Scientist: The target is a tail protein from Pasteurellaceae, possibly one domain of it.

Target sequence: MANLMLYQQLLVFLQQKLPARYRKNLLAWMESGTLIDQGKNVTAEGIEIAHIRYKATFLFNELPFNQINVAEIMANIQLWLNENDELRYQLDFADTDFDVDIYDDDTADLTFIVEFQEPITATATKKPAKDTLMIDGISYRINPIEIYIAEEVEVIDD

Starting binder: MTTREVLRRLGAMLANGLSVEEALRYLRRRARRGDPDLWRLVRQLAARAEDEDDPRAILRFIQ

Predicted complex (target, then binder):
Amino acid sequence: MANLMLYQQLLVFLQQKLPARYRKNLLAWMESGTLIDQGKNVTAEGIEIAHIRYKATFLFNELPFNQINVAEIMANIQLWLNENDELRYQLDFADTDFDVDIYDDDTADLTFIVEFQEPITATATKKPAKDTLMIDGISYRINPIEIYIAEEVEVIDD
Amino acid sequence: MTTREVLRRLGAMLANGLSVEEALRYLRRRARRGDPDLWRLVRQLAARAEDEDDPRAILRFIQ
Repeated sequence: MANLMLYQQLLVFLQQKLPARYRKNLLAWMESGTLIDQGKNVTAEGIEIAHIRYKATFLFNELPFNQINVAEIMANIQLWLNENDELRYQLDFADTDFDVDIYDDDTADLTFIVEFQEPITATATKKPAKDTLMIDGISYRINPIEIYIAEEVEVIDD
Repeated sequence: MTTREVLRRLGAMLANGLSVEEALRYLRRRARRGDPDLWRLVRQLAARAEDEDDPRAILRFIQ
């Protein structure tokens, strides 16, 4: 089982709100993040190893704003965050920033930067392997996380 | 937007399935409306993509 990160869950939700022909126009990625040491925290499902706090960018590339309601996109993002991000209210995150770049009569690039924090978790297993961790006598398998991290490129001066 | 941010965004766009042409089209729009230093970077990347037999050659700068 692979758990989607919150930004990936929001991406899937927003893609479902777009007509199928425009779903390729929506992209999301993690910009930056910090590991936060919370101590070991045993839960009903396993153990929390740390939290990851990160910013994710959502880009609606070449959005036909006369066919797609931008206000509806904004409302859907805020409603989803309110309903699905349990830690947001406890952590007092900053409001979501957005940018609109209208570049012709019909088309814009729309960008949102959203902050998230969520746990990195592991599930107890009875079948230890090379990729498991031993914590206090119990073997754990880290729950997989799919992260798109853009590769850095060295700046070439000309 | 910094050079590092542009290059990160380019990598993310390609990883999300955009073609090199689609990604460069977006970056040209950002460079024209925002940061003139990025204009030169985007022009250099576009020139390299045109000079290579494989447009993905610009990925050598992402590594």

Colleague: Every structure and outcome here is a computational prediction, assessed at the interface, rather than a measurement.

Scientist: Step one makes Arg25Met, Arg29Lys and Gln63His in the binder. Both arginines, on helix 2, form salt bridges with target Glu62, and Arg29 also reaches Asn61, Tyr103 and Asp109. Gln63 has no steady partner. Keep or toss?

Colleague: Toss; predicted binding worsens sharply, and no reliable pose emerges. Methionine cannot pair with an acid and lysine is shorter than arginine, which may loosen the hold on this acidic patch. The starting design remains the reference.

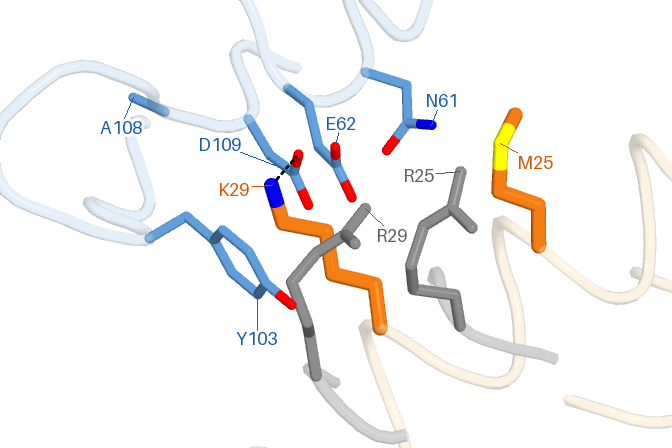
Arg29Lys and Arg25Met near target Asn61, Glu62, Tyr103 and Asp109, with old side chains gray, new ones orange and target residues blue. Only one of the repeated predictions is pictured each time, with dashes for its possible hydrogen bonds; a bond that most other predictions lack is treated as absent in the text.

Scientist: Binder Arg9, on helix 1, lies against target Trp29 and pairs with Glu31. What would you expect from Arg9Trp?

Colleague: Stronger binding, probably, so this becomes the reference. Trp9 packs against target Trp29 and Thr57 and hydrogen-bonds to Glu31. The pose shifts and some contacts elsewhere go, but the broad ring seems to cover this strand surface better while retaining a hydrogen-bond donor.

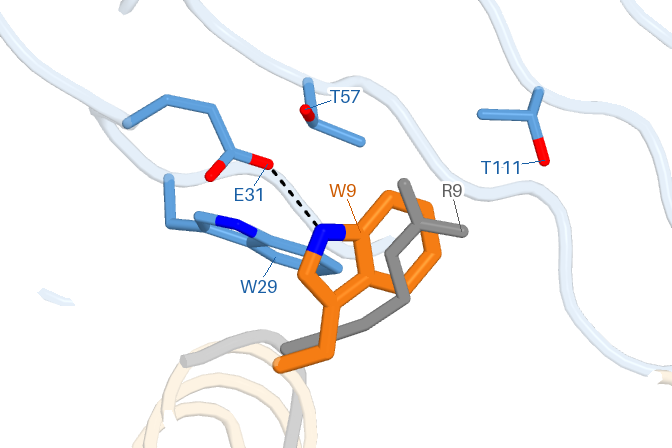
Arg9Trp beside target Trp29, Glu31 and Thr57, with the old binder laid onto the new pose.

Scientist: Binder Arg8 grazes target Glu31, while in the loop Gly17 has no steady contact and Leu18 rests on target Leu27. What do Arg8Tyr, Gly17Asn and Leu18Phe do to the complex's strength?

Colleague: They weaken it greatly in the prediction, leaving its arrangement uncertain. A bulkier, less flexible loop might fit poorly, though the lost charge could also matter.

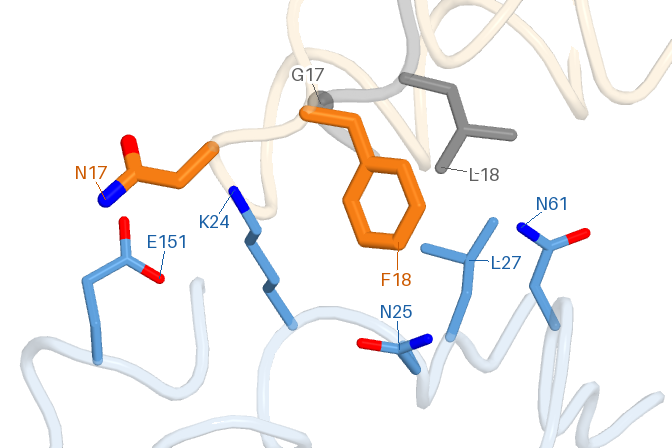
Leu18Phe and Gly17Asn near target Lys24, Asn25, Leu27 and Asn61.

Scientist: Binder Ala12, on helix 1, sits against target Trp29. Ala12Trp: keep or toss?

Colleague: Toss; computed binding is far worse, with no dependable pose. A large, rigid ring probably lacks room where a methyl group already meets the target.

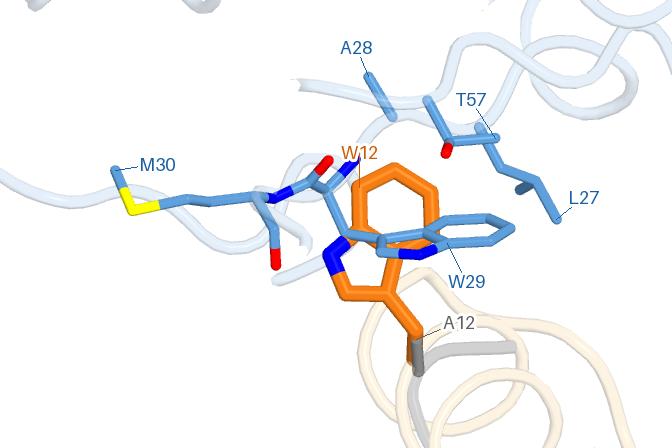
Ala12Trp near target Ala28, Trp29 and Met30, laid onto the earlier pose.

Scientist: Binder Ala15 brushes target Ile149, Glu22 has no steady partner, and Tyr26 packs against target Leu59 and Asp109. What would you expect from Ala15Ser, Glu22Arg and Tyr26Trp?

Colleague: Expect stronger binding; all three carry forward. Arg22, on helix 2, hydrogen-bonds to target Asn25, Trp26 only skims Tyr103 and Asp109, and Ser15 makes no lasting contact. In the shifted pose, binder Met13 regains target Leu27 and binder Arg8 pairs with Glu31. Trading an acid for a base may suit this acid-rich face, but the contributions are inseparable.

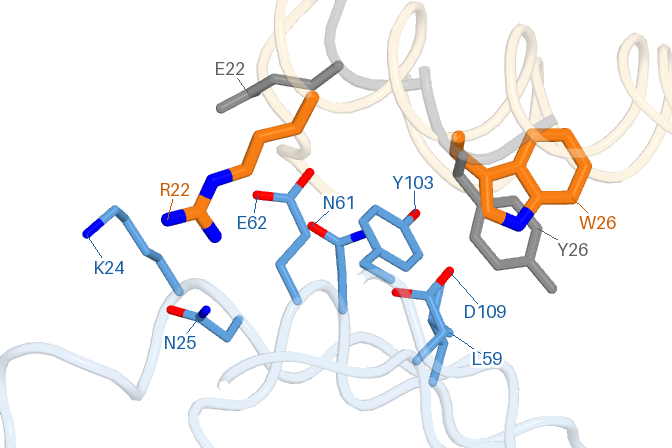
Tyr26Trp and Glu22Arg among target Asn25, Leu59, Tyr103 and Asp109.

Scientist: Next come Thr3Glu, Trp9Arg, Arg22Gly and Trp26Tyr. Thr3 is free of the target, Trp9 contacts its Trp29, Glu31, Thr57 and Thr111, and Arg22 and Trp26 sit as just described. What happens to the complex?

Colleague: It is predicted to weaken severely, with no trustworthy pose. Reversing the helpful Arg9Trp is a likely cause, and glycine also removes the bond to target Asn25.

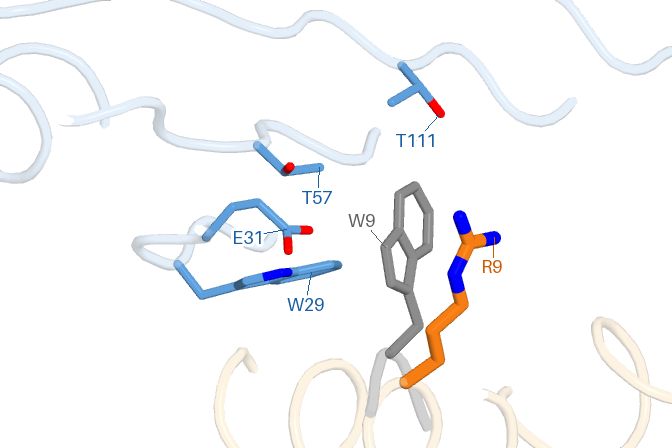
Trp9Arg near target Trp29, Glu31, Thr57 and Thr111, laid onto the earlier pose.

Scientist: Binder Leu18 touches target Leu27 and Asn61, Arg22 bonds to Asn25, and Arg29 engages Asp101, Tyr103 and the Ile102 backbone. Leu18Ile, Arg22His and Arg29Met: keep or toss?

Colleague: Toss; modelled binding falls steeply and the binder's placement is unclear. Histidine's shorter reach or isoleucine's branching could be responsible, as could losing both positive charges together.

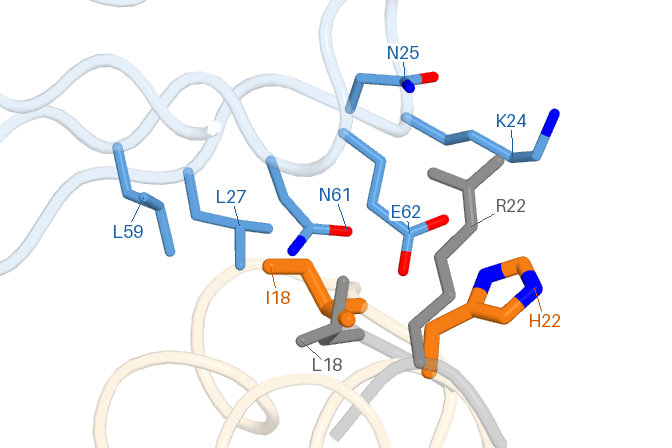
Arg22His and Leu18Ile near target Asn25, Leu27 and Asn61, laid onto the earlier pose.

Scientist: What would you expect from Ala12Gly, Asn16Ser, Leu18Ala and Arg30Gln? Ala12 and Leu18 sit as before, Asn16 grazes target Leu27, Ala28 and Trp29, and Arg30 pairs with target Asp101.

Colleague: Probably stronger binding, giving a new reference. Ser16 packs against target Leu27 and hydrogen-bonds to the Ala28 backbone. Ala18 keeps Leu27, Gly12 skims Trp29 and Ala150, and Gln30 lets go. As the pose moves, binder Trp9 gains target Leu59 but loses its Glu31 bond, and binder Arg22 bonds to Asn61 instead of Asn25. Together, the smaller side chains may let helix 1 settle against the strand.

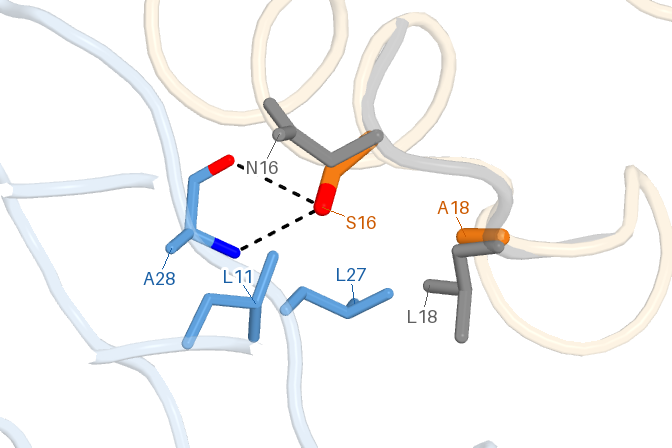
Asn16Ser and Leu18Ala beside target Leu27 and Ala28, with the old binder laid onto the new pose.

Scientist: Binder Met13 now packs against target Leu27, Trp29 and Leu59, Arg22 engages Asn25, Asn61 and Glu62, and Gly12 lies near Trp29. What do Gly12Ala, Met13Leu and Arg22Gly do to the complex?

Colleague: Weaken it markedly, by prediction, and no convincing pose remains. Glycine gives up arginine's polar network, and branched leucine may not fit where flexible methionine does.

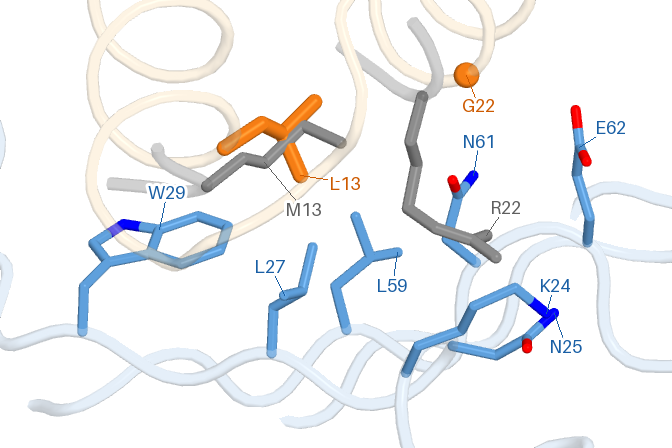
Met13Leu and Arg22Gly near target Leu27, Trp29, Leu59, Asn61 and Glu62.

Scientist: Leu7Met, Met13Trp and Arg29Gly: keep or toss? Binder Leu7 brushes target Glu151 and Val153, Met13 occupies that hydrophobic patch, and Arg29 contacts Glu62 and Tyr103.

Colleague: Toss; predicted binding is much worse, without a settled pose. Tryptophan may overfill the patch, and glycine may destabilize helix 2.

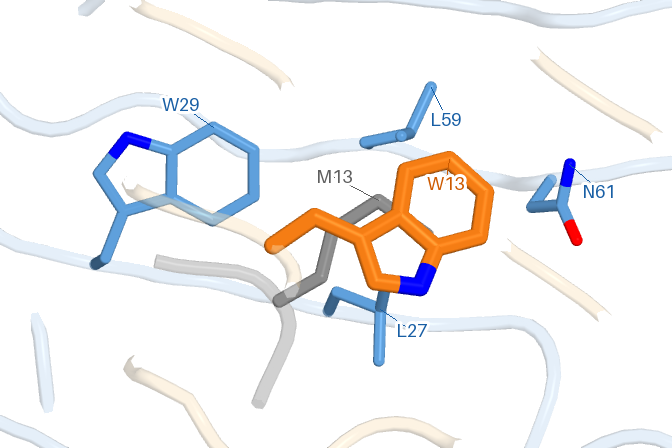
Met13Trp beside target Leu27, Trp29 and Leu59.

Scientist: What would you expect from Gly12Lys, Ser15Tyr, Arg22Gln and Arg40Glu? Gly12 and Arg22 sit as before, Ser15 now touches target Tyr148, and Arg40, on helix 3, pairs with target Asp157.

Colleague: Expect roughly unchanged binding, so the reference stays. In a shifted pose, Lys12 packs against target Trp29 and Tyr148 and hydrogen-bonds to Tyr148 and the Met30 backbone, so a long, flexible residue can fit there. Tyr15 keeps Tyr148, Gln22 bonds to Asn61 and the Lys24 backbone, and Glu40 disengages. New hydrogen bonds may offset the lost salt bridges.

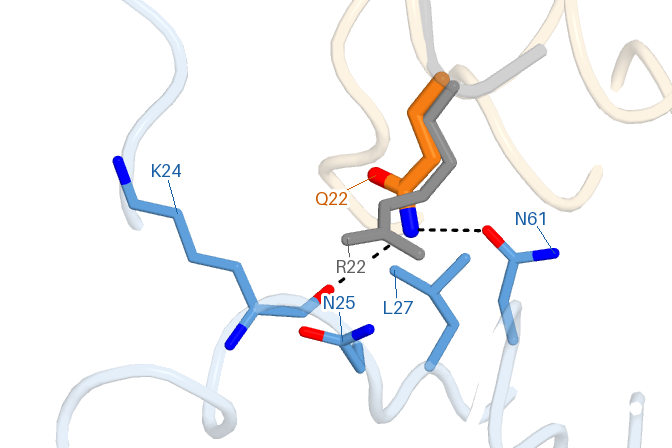
Arg22Gln near target Lys24 and Asn61, with the old binder laid onto the new pose.

Scientist: Binder Arg8 skims target Glu31 and Ala150, Gly11 skims Ala150, Trp26 skims Asn61, Tyr103 and Asp109, and Met13 holds its patch. What do Arg8His, Gly11Met, Met13Trp and Trp26Val do to the complex?

Colleague: The model has it greatly weakened, with no reliable arrangement. Crowding by Trp13 is again plausible, though it is never tried alone.

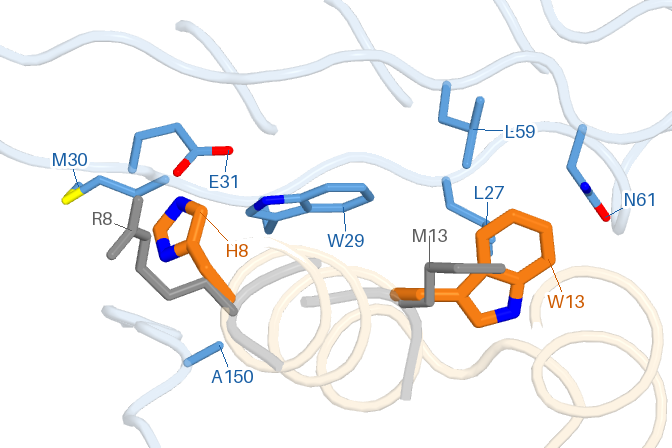
Met13Trp and Arg8His near target Leu27, Trp29, Glu31 and Leu59, laid onto the earlier pose.

Scientist: Binder Arg40 pairs with target Asp157, Phe61 on helix 4 brushes Val153, and terminal Gln63 grazes Ile149 and Glu151 through Val153. Arg40Lys, Phe61Arg and Gln63Phe: keep or toss?

Colleague: Either; predicted binding is essentially unaffected, and the reference stands. Phe63 packs against target Val153, Arg61 has no steady partner, and Lys40 only brushes Val155 and Asp157. These contacts with the target's C-terminal stretch seem peripheral.

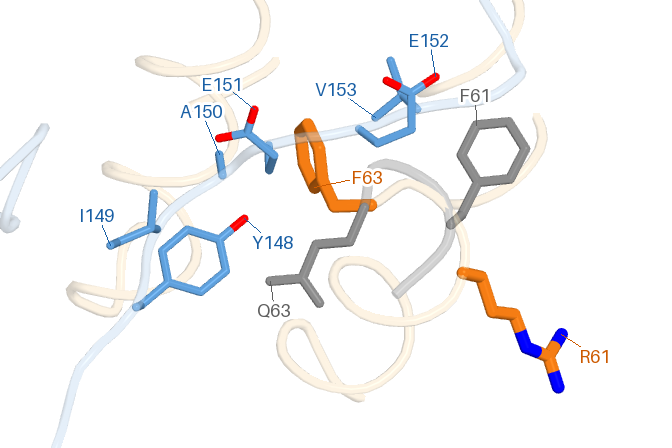
Gln63Phe and Phe61Arg near target Ile149, Glu151, Glu152 and Val153.

Scientist: What would you expect from Leu7Ala, Ser15Leu and Arg22Tyr? Their current target partners are, respectively, Glu151 and Val153; Tyr148; and Asn25, Asn61 and Glu62.

Colleague: Much weaker binding, likely. Tyr22 packs against target Asn25, Leu27 and Asn61 and hydrogen-bonds to both asparagines, Ala7 meets Val153, and Leu15 grazes Ile149. Position 22 loses its salt bridge, binder Trp9 leaves target Leu59, and Ser16 loses its packing with Leu27. Helix 1 may sit less well, but helix 2 gains contacts, so the size of the drop is unexplained.

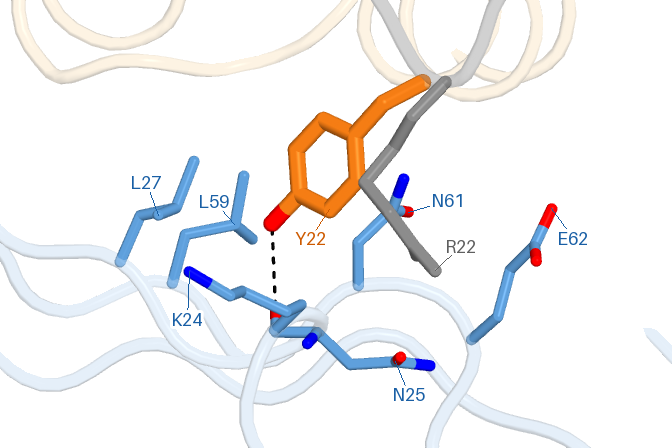
Arg22Tyr among target Asn25, Leu27, Asn61 and Glu62.

Scientist: What does Gln63Glu do to the complex, given Gln63's light contacts around target Glu151 and Glu152?

Colleague: Nothing notable is predicted, so it is not adopted. The pose shifts and Glu63 loses those contacts, suggesting they contribute little.

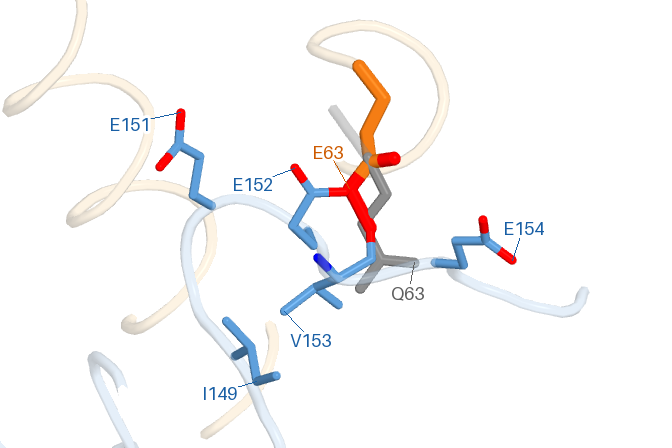
Gln63Glu near target Glu151, Glu152 and Val153.

Scientist: Binder Arg29 contacts target Glu62 and Tyr103, Arg33 pairs with Asp101, and Glu52, in a loop, has no steady partner. Arg29Ala, Arg33Lys and Glu52Asp: keep or toss?

Colleague: Keep; computed binding improves. Ala29 still packs against target Tyr103, Lys33 preserves the Asp101 salt bridge, and Asp52 stays uninvolved. The pose shifts, perhaps because helix-friendly alanine allows a closer fit, though no single substitution can be credited. Arg29's salt bridge appears dispensable here, with binder Arg22 and Arg25 both pairing with target Glu62.

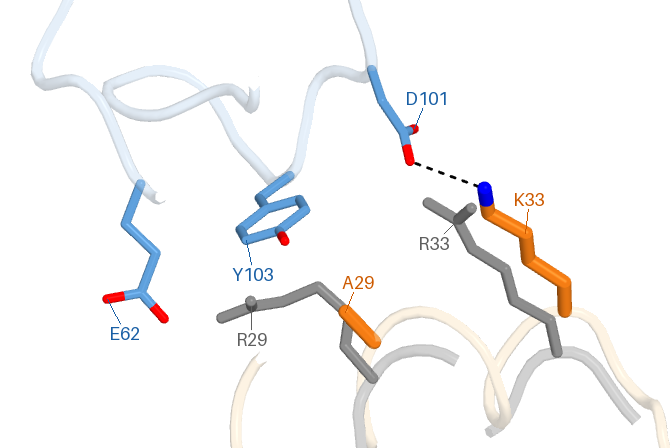
Arg29Ala and Arg33Lys beside target Glu62, Asp101 and Tyr103.

Scientist: Which design is best overall?

Colleague: This one, combining steps two, five, eight and sixteen. It has a confidently modelled interface and is predicted to bind far better than the start.

Final sequence: MTTREVLRWLGGMLSSGASVERALRWLRAQARKGDPDLWRLVRQLAARAEDDDDPRAILRFIQ

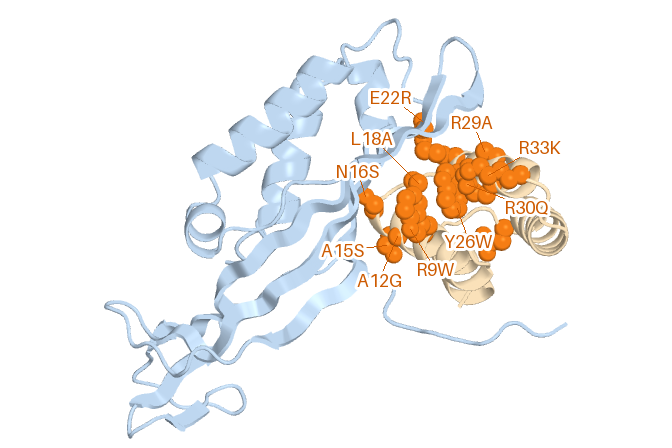
The final complex, with the target pale blue, the binder pale orange and side chains that differ from the start as orange spheres.

Scientist: So what does this target want from a binder?

Colleague: The predictions favor hydrophobic packing flanked by polar contacts. Binder Trp9, the only gain traced to a single substitution, and flexible Met13 cover the target surface formed by Leu27, Trp29, Thr57, Leu59 and Thr111. Small residues suit binder positions 16 and 18, with Ser16 bonding to the target's Ala28 backbone.

Around that, they favor positive side chains: binder Arg8 for target Glu31, Arg22 and Arg25 for Glu62, and Lys33 for Asp101. Position 22 seems to want a long hydrogen-bond donor reaching target Asn61, while alanine suffices at 29 against Tyr103.

Avoid tryptophan at binder position 12. Be wary of replacing Met13, branching or enlarging residue 18, or putting glycine in helix 2, although that evidence comes from combined substitutions. Changes at the binder's C-terminus offer little predicted gain.